The target was a phage baseplate plug family protein from Telmatospirillum sp. J64-1.

Target sequence: MSFYDIPLSGLPESFTIRLGGQDYRLTLRWCDAPEGGWLLDLAEAEGATLAAGLPLLPGVDLLAGHAHLGVGGKLWCHSPGGLPPGPGDLGTSAQLIFETDDEEDMP

Starting nanobody, numbered sequentially along the chain: QVQLVESGGGLVQAGGSLRLSCAASGSLSDVILMGWYRQAPGKQRELVAAINGDGYTYYADSVKGRFTISRDNAKNTVYLQMNSLKPGDTAVYYCNLEEREYFGRSPYWGQGTQVTVSS

The two are predicted to dock like this:
Amino acid sequence: MSFYDIPLSGLPESFTIRLGGQDYRLTLRWCDAPEGGWLLDLAEAEGATLAAGLPLLPGVDLLAGHAHLGVGGKLWCHSPGGLPPGPGDLGTSAQLIFETDDEEDMP
Amino acid sequence: QVQLVESGGGLVQAGGSLRLSCAASGSLSDVILMGWYRQAPGKQRELVAAINGDGYTYYADSVKGRFTISRDNAKNTVYLQMNSLKPGDTAVYYCNLEEREYFGRSPYWGQGTQVTVSS
């Protein structure tokens, strides 16, 4: 298995990325509420929503409970102190990381 | 390779305005972020304003309400409108662009444009 940093602007954004051999659209948005924070939406590259409102919580696979989608890996948030990332943390002190199910480079 | 060309700097009196432009040329694919940093003599380079591919913006506290960043996607050009300029805004302003790679990013920097605000 391999771990890859997902390049983020640190601002709300939507972009296409290949995860586990398939293209998806990731959307990062900030929920400005007392218990809010960064949320992730996952969609097909062509726009069909697959999962929405996934909180960026450190230490858990963000795709847990969504194995039926067959994304081909796990999605992690790494953040200082194990705390959910604040509005300025994403892409700087905090990271979104994809762990592949695929074997590493083959001989 | 991406090349960044800044323009619009110069000398202006306090309270005045300037508009910086940064044109990106070359092969561009997926832009993560474009923005402006500044560096005054003896200080570290600091982020002033940035805009991502979806049009969301960031401003340093010292420039909020006075500076406005905008982008012309058709021209791959970013602008910084600087109003109510203060002597403390005096610095070399650098354009920065980060391009999204398949699990990475490639940074590009302009050569800088001098902004001098006289009192």
């Amino acid at each position: 298995m391999s771990f890859y940093d997902i390049p983020l602007s640190g601002l709300p954004e939507s972009f296409t990325i290949r995860l586990g051999g398939q293209d998806y659209r990731l959307t990062l948005r900030w929920c400005d509420a007392p218990e809010g924070g960064w949320l992730l939406d996952l969609a097909e590259a062509e726009g069909a929503t697959l999962a929405a409102g996934l909180p960026l919580l450190p230490g858990v696979d963000l795709l847990a409970g969504h194995a039926h989608l067959g994304v081909g890996g796990k999605l992690w948030c790494h953040s200082p102190g194990g705390l959910p990332p604040g509005p300025g943390d994403l892409g700087t002190s905090a990271q979104l990381i994809f762990e592949t199910d695929d074997e590493e480079d083959m001989p | 390779q991406v090349q960044l060309v800044e323009s619009g700097g110069g000398l202006v009196q306090a309270g005045g305005s300037l508009r910086l432009s940064c044109a990106a040329s070359g092969s561009l694919s997926d832009v993560i972020l474009m923005g402006w940093y500044r560096q005054a003599p003896g200080k570290q380079r600091e982020l002033v304003a940035a805009i991502n591919g979806d049009g969301y913006t960031y401003y340093a506290d010292s420039v909020k309400g006075r500076f406005t960043i905008s982008r012309d996607n058709a021209k791959n050009t970013v602008y910084l409108q600087m109003n109510s300029l203060k002597p403390g805004d005096t610095a070399v302003y650098y354009c920065n662009l980060e391009e999204r790679e398949y699990f990475g990013r490639s940074p590009y920097w302009g050569q800088g444009t001098q902004v001098t605000v006289s009192s």

All structures and binding outcomes here were computed predictions, not measurements.

## Trial 1: D54L and R105S

Making D54L and R105S together in the binder brought a predicted loss of affinity, so the starting sequence remained the working design. In CDR2, leucine still lay against target E13 but could not make the aspartate's hydrogen bond to the target backbone at S14. In CDR3, serine touched target P7 but gave up the arginine's bond to the backbone of target L8. Either lost bond could have contributed.

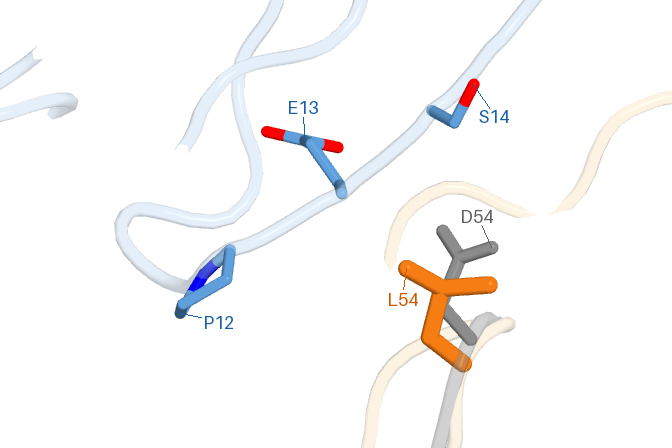
D54L beside target P12, E13 and S14, with the old side chain in gray, the new one in orange and target residues in blue. The close-ups each come from a single predicted structure, whose polar contacts are dashed; a bond that most other predictions lack is treated as absent in the text.

## Trial 2: N52L, R100L, Y102Q and F103K

Put simply, N52L, R100L, Y102Q and F103K were predicted to make the binder hold far less tightly, with no reliable placement on the target. In CDR2, N52 had hydrogen-bonded to target S9 and the P12 backbone. In CDR3, R100 had formed a salt bridge with target E13, Y102 had rested on target R18, and F103 had covered target Y4, I6, I17 and L19. Polar links and hydrophobic packing were disturbed at once, so no single replacement could be blamed.

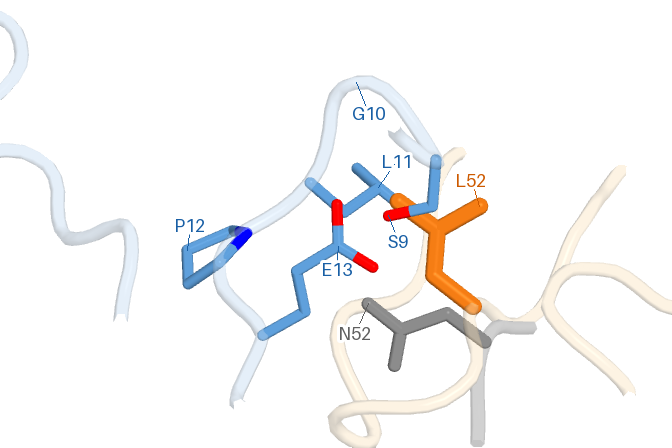
N52L, laid onto the earlier pose, with target residues S9 to E13.

## Trial 3: E98Y

One replacement was made in CDR3, E98Y, and the computed outcome was a steep decline in binding. Neither side chain made lasting contact with the target. Nearby, however, binder R100 lost its salt bridge to target E13, while binder F103 picked up target M106. The glutamate may have helped position the loop or its arginine from behind the interface.

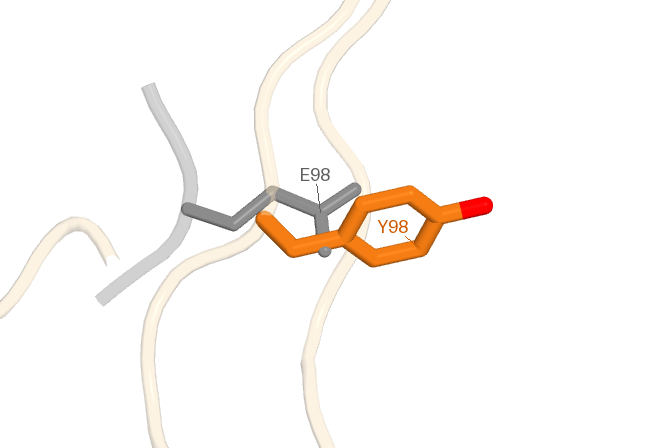
E98Y, with no target residue close enough to be drawn.

## Trial 4: I32L and Y56F

In silico, the I32L and Y56F variant improved in affinity, and it became the working design. In CDR1, isoleucine had touched only target S9, whereas leucine also reached P7 and L8. In CDR2, phenylalanine kept the tyrosine's contacts with target L11 and P12, nonpolar partners with no obvious use for a hydroxyl. Binder Y102 also gained contact with target I17. The trial did not separate the effects of the two replacements.

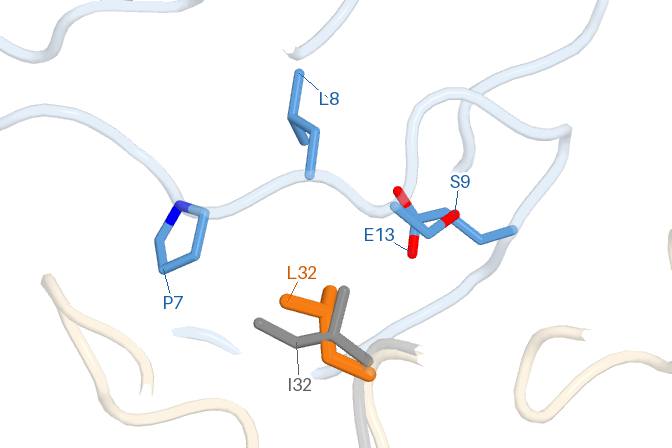
I32L alongside target P7, L8, S9 and E13.

## Trial 5: N52S

With N52S, the picture was one of much weaker predicted binding and no dependable docking. The asparagine had lain against target L11 while hydrogen-bonding to target S9 and the P12 backbone. Serine is also polar, but it is shorter and lacks the amide's separate donor and acceptor. I would infer that this loop of the target needs the particular reach and geometry of asparagine.

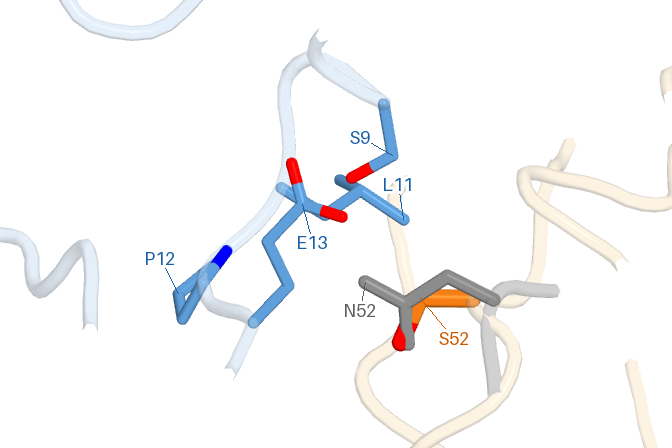
N52S near target S9, L11, P12 and E13.

## Trial 6: N52F and R100M

The pair N52F and R100M was flagged for a large predicted loss of affinity, and its position on the target became uncertain. Phenylalanine put a bulky ring where the amide had bonded to target S9 and P12. Methionine could in principle mimic the way the arginine's stem lay on target P7 and F15, but it had no charge for target E13 and no donor for the P7 backbone.

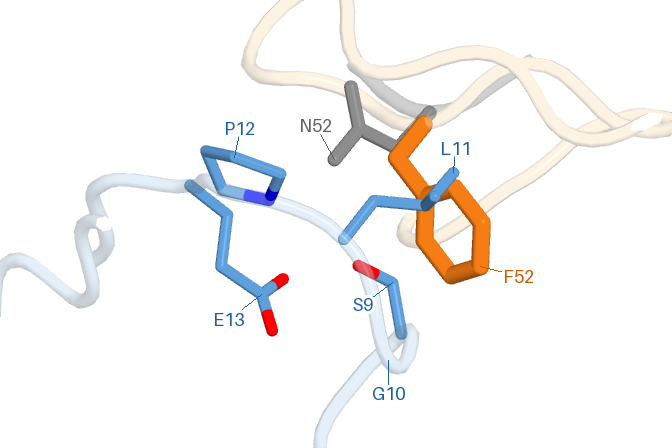
N52F, superimposed on the earlier pose, beside target residues S9 to E13.

## Trial 7: N52H, D54E, Y58H and R105H

In short, N52H, D54E, Y58H and R105H left the binder with a far weaker predicted grip and no trustworthy pose. Binder Y58 and R105 had only grazed target L11 and L8, respectively, whereas N52 and D54 had hydrogen-bonded to the stretch from target S9 to S14. Histidine and glutamate can also make such bonds, but with different spacing. Losing N52 might have been enough, given trial 5.

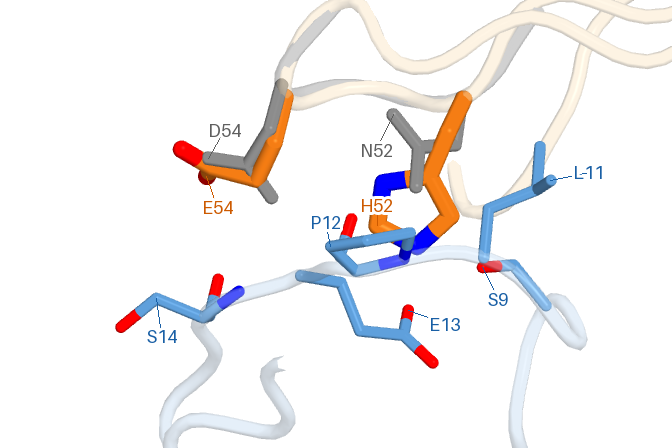
N52H and D54E, laid onto the earlier pose, with target S9, L11, P12, E13 and S14.

## Trial 8: D54F, E101S, Y102S and G104Y

The binder received D54F, E101S, Y102S and G104Y, and predicted binding was essentially unchanged, so none was kept. F54 lay against target E13 and S14 without the backbone hydrogen bond. S101 lost a faint contact with target P7, S102 gave up the tyrosine's packing against target I17 and R18, and Y104 merely brushed P7, as glycine had. Binder L33 gained contact with target S9. This part of CDR3 seemed tolerant, although gains and losses may have cancelled.

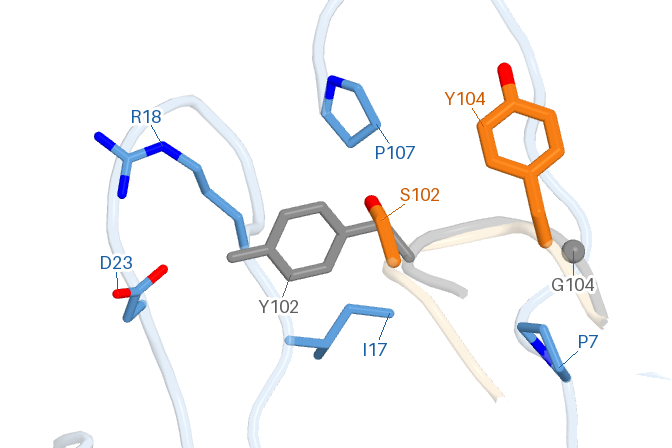
Y102S and G104Y with target P7, I17, R18, D23 and P107.

## Trial 9: L32E

In silico, the L32E variant fell far below the working design in affinity and could not be docked with confidence. Leucine had fitted against target P7, L8 and S9, which offer no positive charge to balance a carboxylate. The likely costs were stripping water from the glutamate and bringing it near the target's own acidic E13.

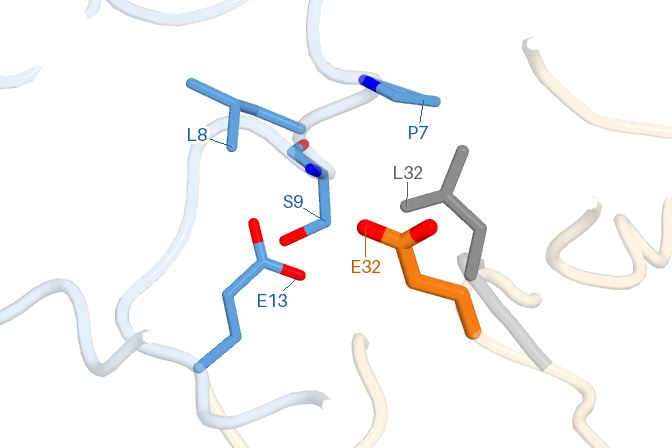
L32E, placed on the earlier pose, near target P7, L8, S9 and E13.

## Trial 10: N52S and R100I

The story for N52S with R100I was much poorer predicted binding, with no well-defined complex. Isoleucine is short, branched and neutral, so it could reproduce neither the arginine's salt bridge to target E13 nor its bond to the P7 backbone. Since N52S alone had already unsettled the complex, this trial said little about position 100 itself.

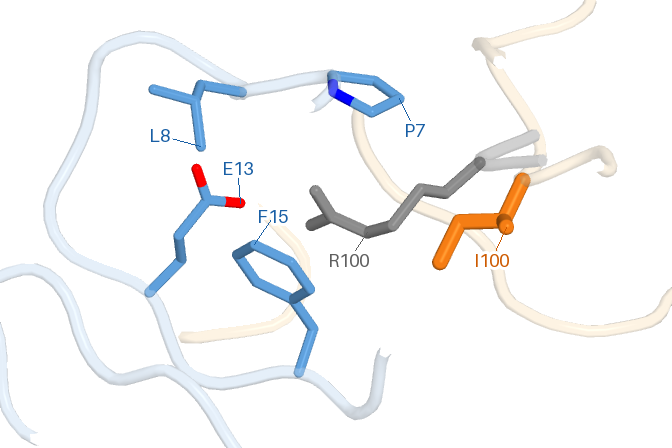
R100I, overlaid on the earlier pose, with target P7, L8, E13 and F15.

## Trial 11: F103Y

F103Y registered as a predicted gain in affinity and was carried into the working design. The ring kept its contacts with target Y4, I6 and I17, and now also met target F98 and P107. A hydrogen bond appeared to the backbone of target R18. Tyrosine plausibly suited this site because its ring covered the hydrophobic surface while its hydroxyl could reach a polar backbone group at the edge.

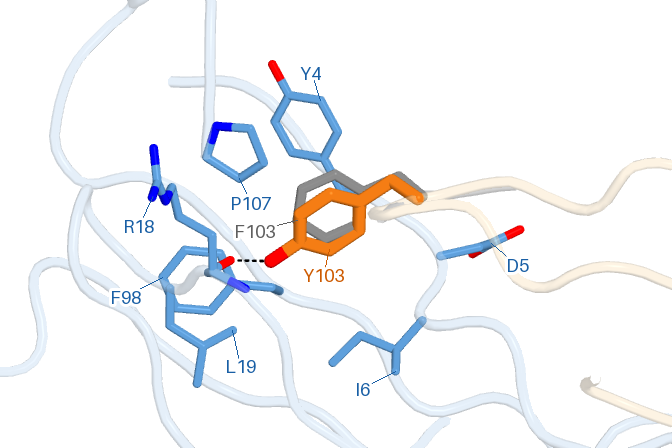
F103Y among target Y4, D5, I6, R18, L19, F98 and P107.

## Trial 12: D54H

Simply stated, D54H made the binder stick less tightly in the prediction. Histidine preserved both the contact with target E13 and the hydrogen bond to the target S14 backbone, and it added packing against S14. The contacts therefore did not explain the decline.

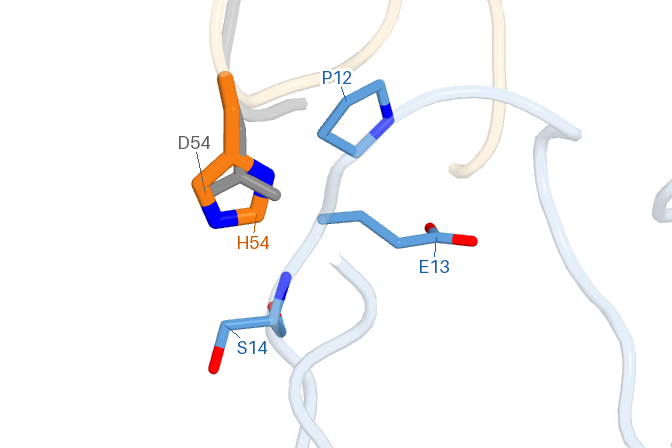
D54H next to target P12, E13 and S14.

## Trial 13: R100N

The replacement here was R100N, and the result was a sharp drop in predicted binding, without a credible pose. Arginine had rested on target P7 and F15, bonded to the P7 backbone and paired with target E13. Asparagine can hydrogen-bond, but it has neither the length nor the charge. Made alone, this replacement suggested that polarity was not enough at position 100.

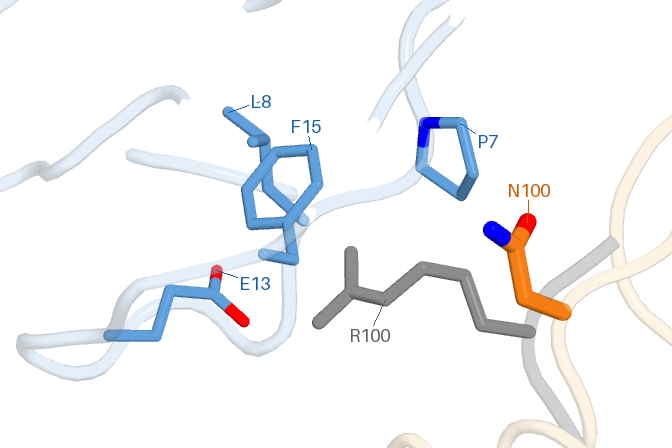
R100N, laid onto the earlier pose, with target P7, L8, E13 and F15.

## Trial 14: L32I, Y102M, G104L and S106A

The variant carrying L32I, Y102M, G104L and S106A surpassed the working design in computed affinity and took its place. Back to isoleucine, position 32 kept target S9 but let go of P7 and L8, while binder L33 gained contact with S9. M102 traded the tyrosine's contact with target R18 for glancing ones with P7 and I17. L104 only skimmed target P7, and A106, like the serine before it, had no lasting target contact. The contacts gave no clear reason for the gain, and no one replacement could be credited.

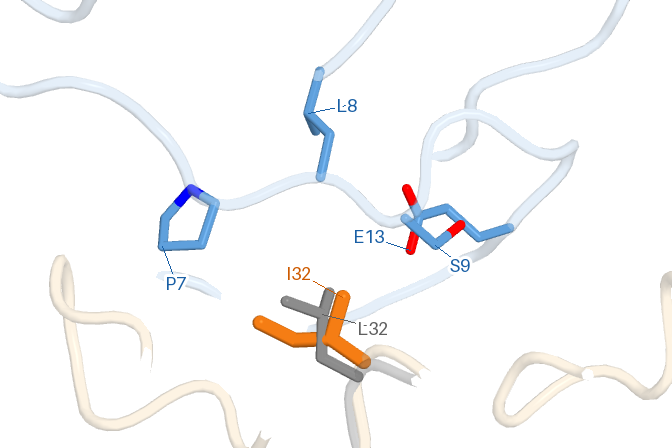
L32I beside target P7, L8, S9 and E13.

## Trial 15: N52Q, F56W, Y58T and R105K

As for N52Q, F56W, Y58T and R105K, the variant was predicted to bind far worse, and its placement was unreliable. Glutamine kept the amide that had bonded to target S9 and P12, but on a longer arm. Tryptophan enlarged the ring over target L11 and P12, threonine removed another ring from L11, and lysine replaced the arginine bonded to the target L8 backbone. Several of these looked conservative, yet together they presumably spoiled a close fit.

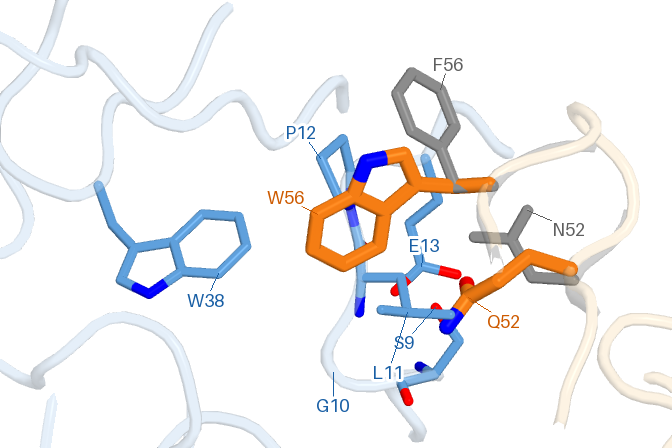
N52Q and F56W, set on the earlier pose, with target residues S9 to E13 and W38.

## Trial 16: Y103G

Y103G raised a flag for a large loss of predicted affinity. Tyrosine had been nestled among target Y4, D5, I6, I17, F98 and P107, with a hydrogen bond to the R18 backbone. Glycine retained only faint contact with target D5 and P7. Removing the side chain left the hydrophobic patch uncovered and may also have loosened CDR3.

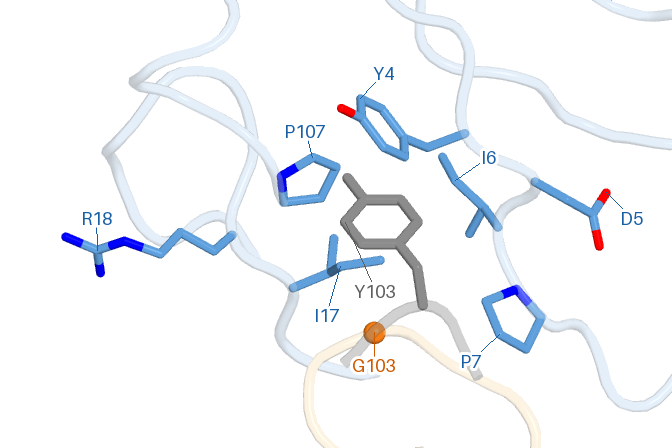
Y103G with target Y4, D5, I6, P7, I17, R18 and P107.

## Trial 17: L33I, D54E, T57I and Y58D

Put plainly, L33I, D54E, T57I and Y58D weakened the binder's predicted hold. I33 largely withdrew from target S9, and the longer E54 stayed against target E13 but lost the bond to the S14 backbone. I57 remained marginal at target L11, while D58 put a charge against that leucine in place of a ring. Binder Y103 gained contact with target L19, but this apparently did not offset the other changes.

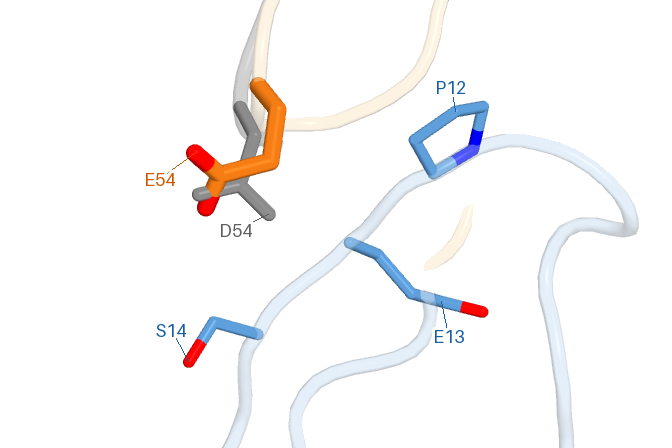
D54E near target P12, E13 and S14.

## Trial 18: D54Y

A single replacement, D54Y, was made, and modelled binding declined steeply. Tyrosine kept contact with target E13 but lost the hydrogen bond to the S14 backbone. That bond could hardly be the whole explanation, since histidine had kept it and still fared worse, while phenylalanine had lost it without a net cost in trial 8. The compact aspartate may simply have fitted this CDR2 turn better, with the companion replacements in that trial masking a penalty.

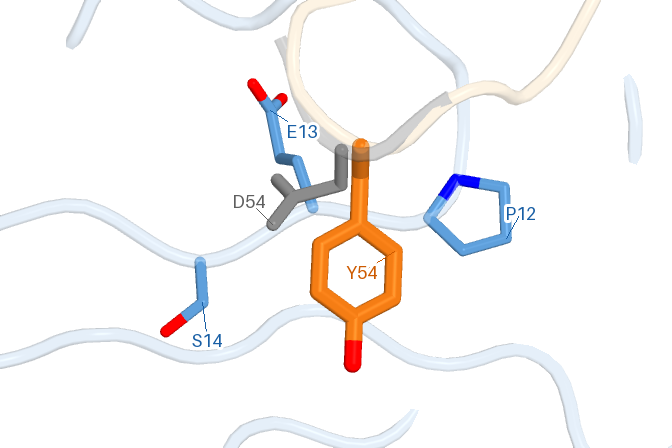
D54Y against target P12, E13 and S14.

## Trial 19: F56M and Y103M

In silico, affinity with F56M and Y103M dropped well below that of the working design. M56 still touched target L11 and P12. M103 retained target Y4, I6, I17, F98 and P107, but lost D5 and the hydrogen bond to the R18 backbone. Flexible chains thus reached much the same residues as the rings had, though probably with a less complete fit. The cost could not be divided between the two positions.

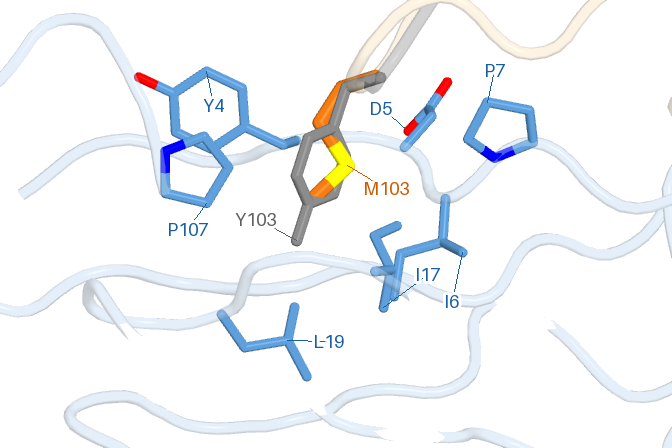
Y103M among target Y4, D5, I6, P7, I17, L19 and P107.

## The resulting design

The best design was the one from trial 14, which had a confidently modelled interface and was predicted to bind far better than the start. It carried Y56F, Y102M, F103Y, G104L and S106A, with position 32 back at its original isoleucine.

Final sequence: QVQLVESGGGLVQAGGSLRLSCAASGSLSDVILMGWYRQAPGKQRELVAAINGDGFTYYADSVKGRFTISRDNAKNTVYLQMNSLKPGDTAVYYCNLEEREMYLRAPYWGQGTQVTVSS

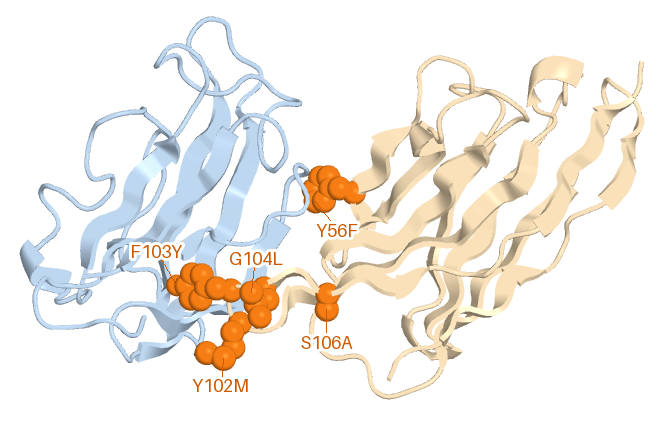
The whole final complex, with the target in pale blue, the binder in pale orange and side chains that differ from the start as orange spheres.

## What this target wants from a binder

The predictions favored precise polar contacts along the target's P7 to F15 segment. Binder N52 supplied a short amide for target S9 and the P12 backbone, and binder R100 a long, positive side chain for target E13 and the P7 backbone. Every variant that replaced either lost its defined pose. Aspartate was preferred at binder position 54, beside target S14. Binder R105 bonded to the target L8 backbone, though it was never tested alone.

They also favored an aromatic ring at binder position 103, over the patch around target Y4, I6, I17 and F98, with tyrosine preferred for its apparent ability to bond to the R18 backbone as well. The best design set binder F56 and Y58 against target L11, and the aliphatic I32 and L33 against target S9. Binder positions 101, 102, 104 and 106 appeared to leave the most room for variation.

The replacements to avoid, on these predictions, were an acid at binder position 32, histidine or tyrosine at 54, and loss of the ring at 103. Binder E98 was also best left alone, since replacing it was costly even though it had no lasting contact with the target.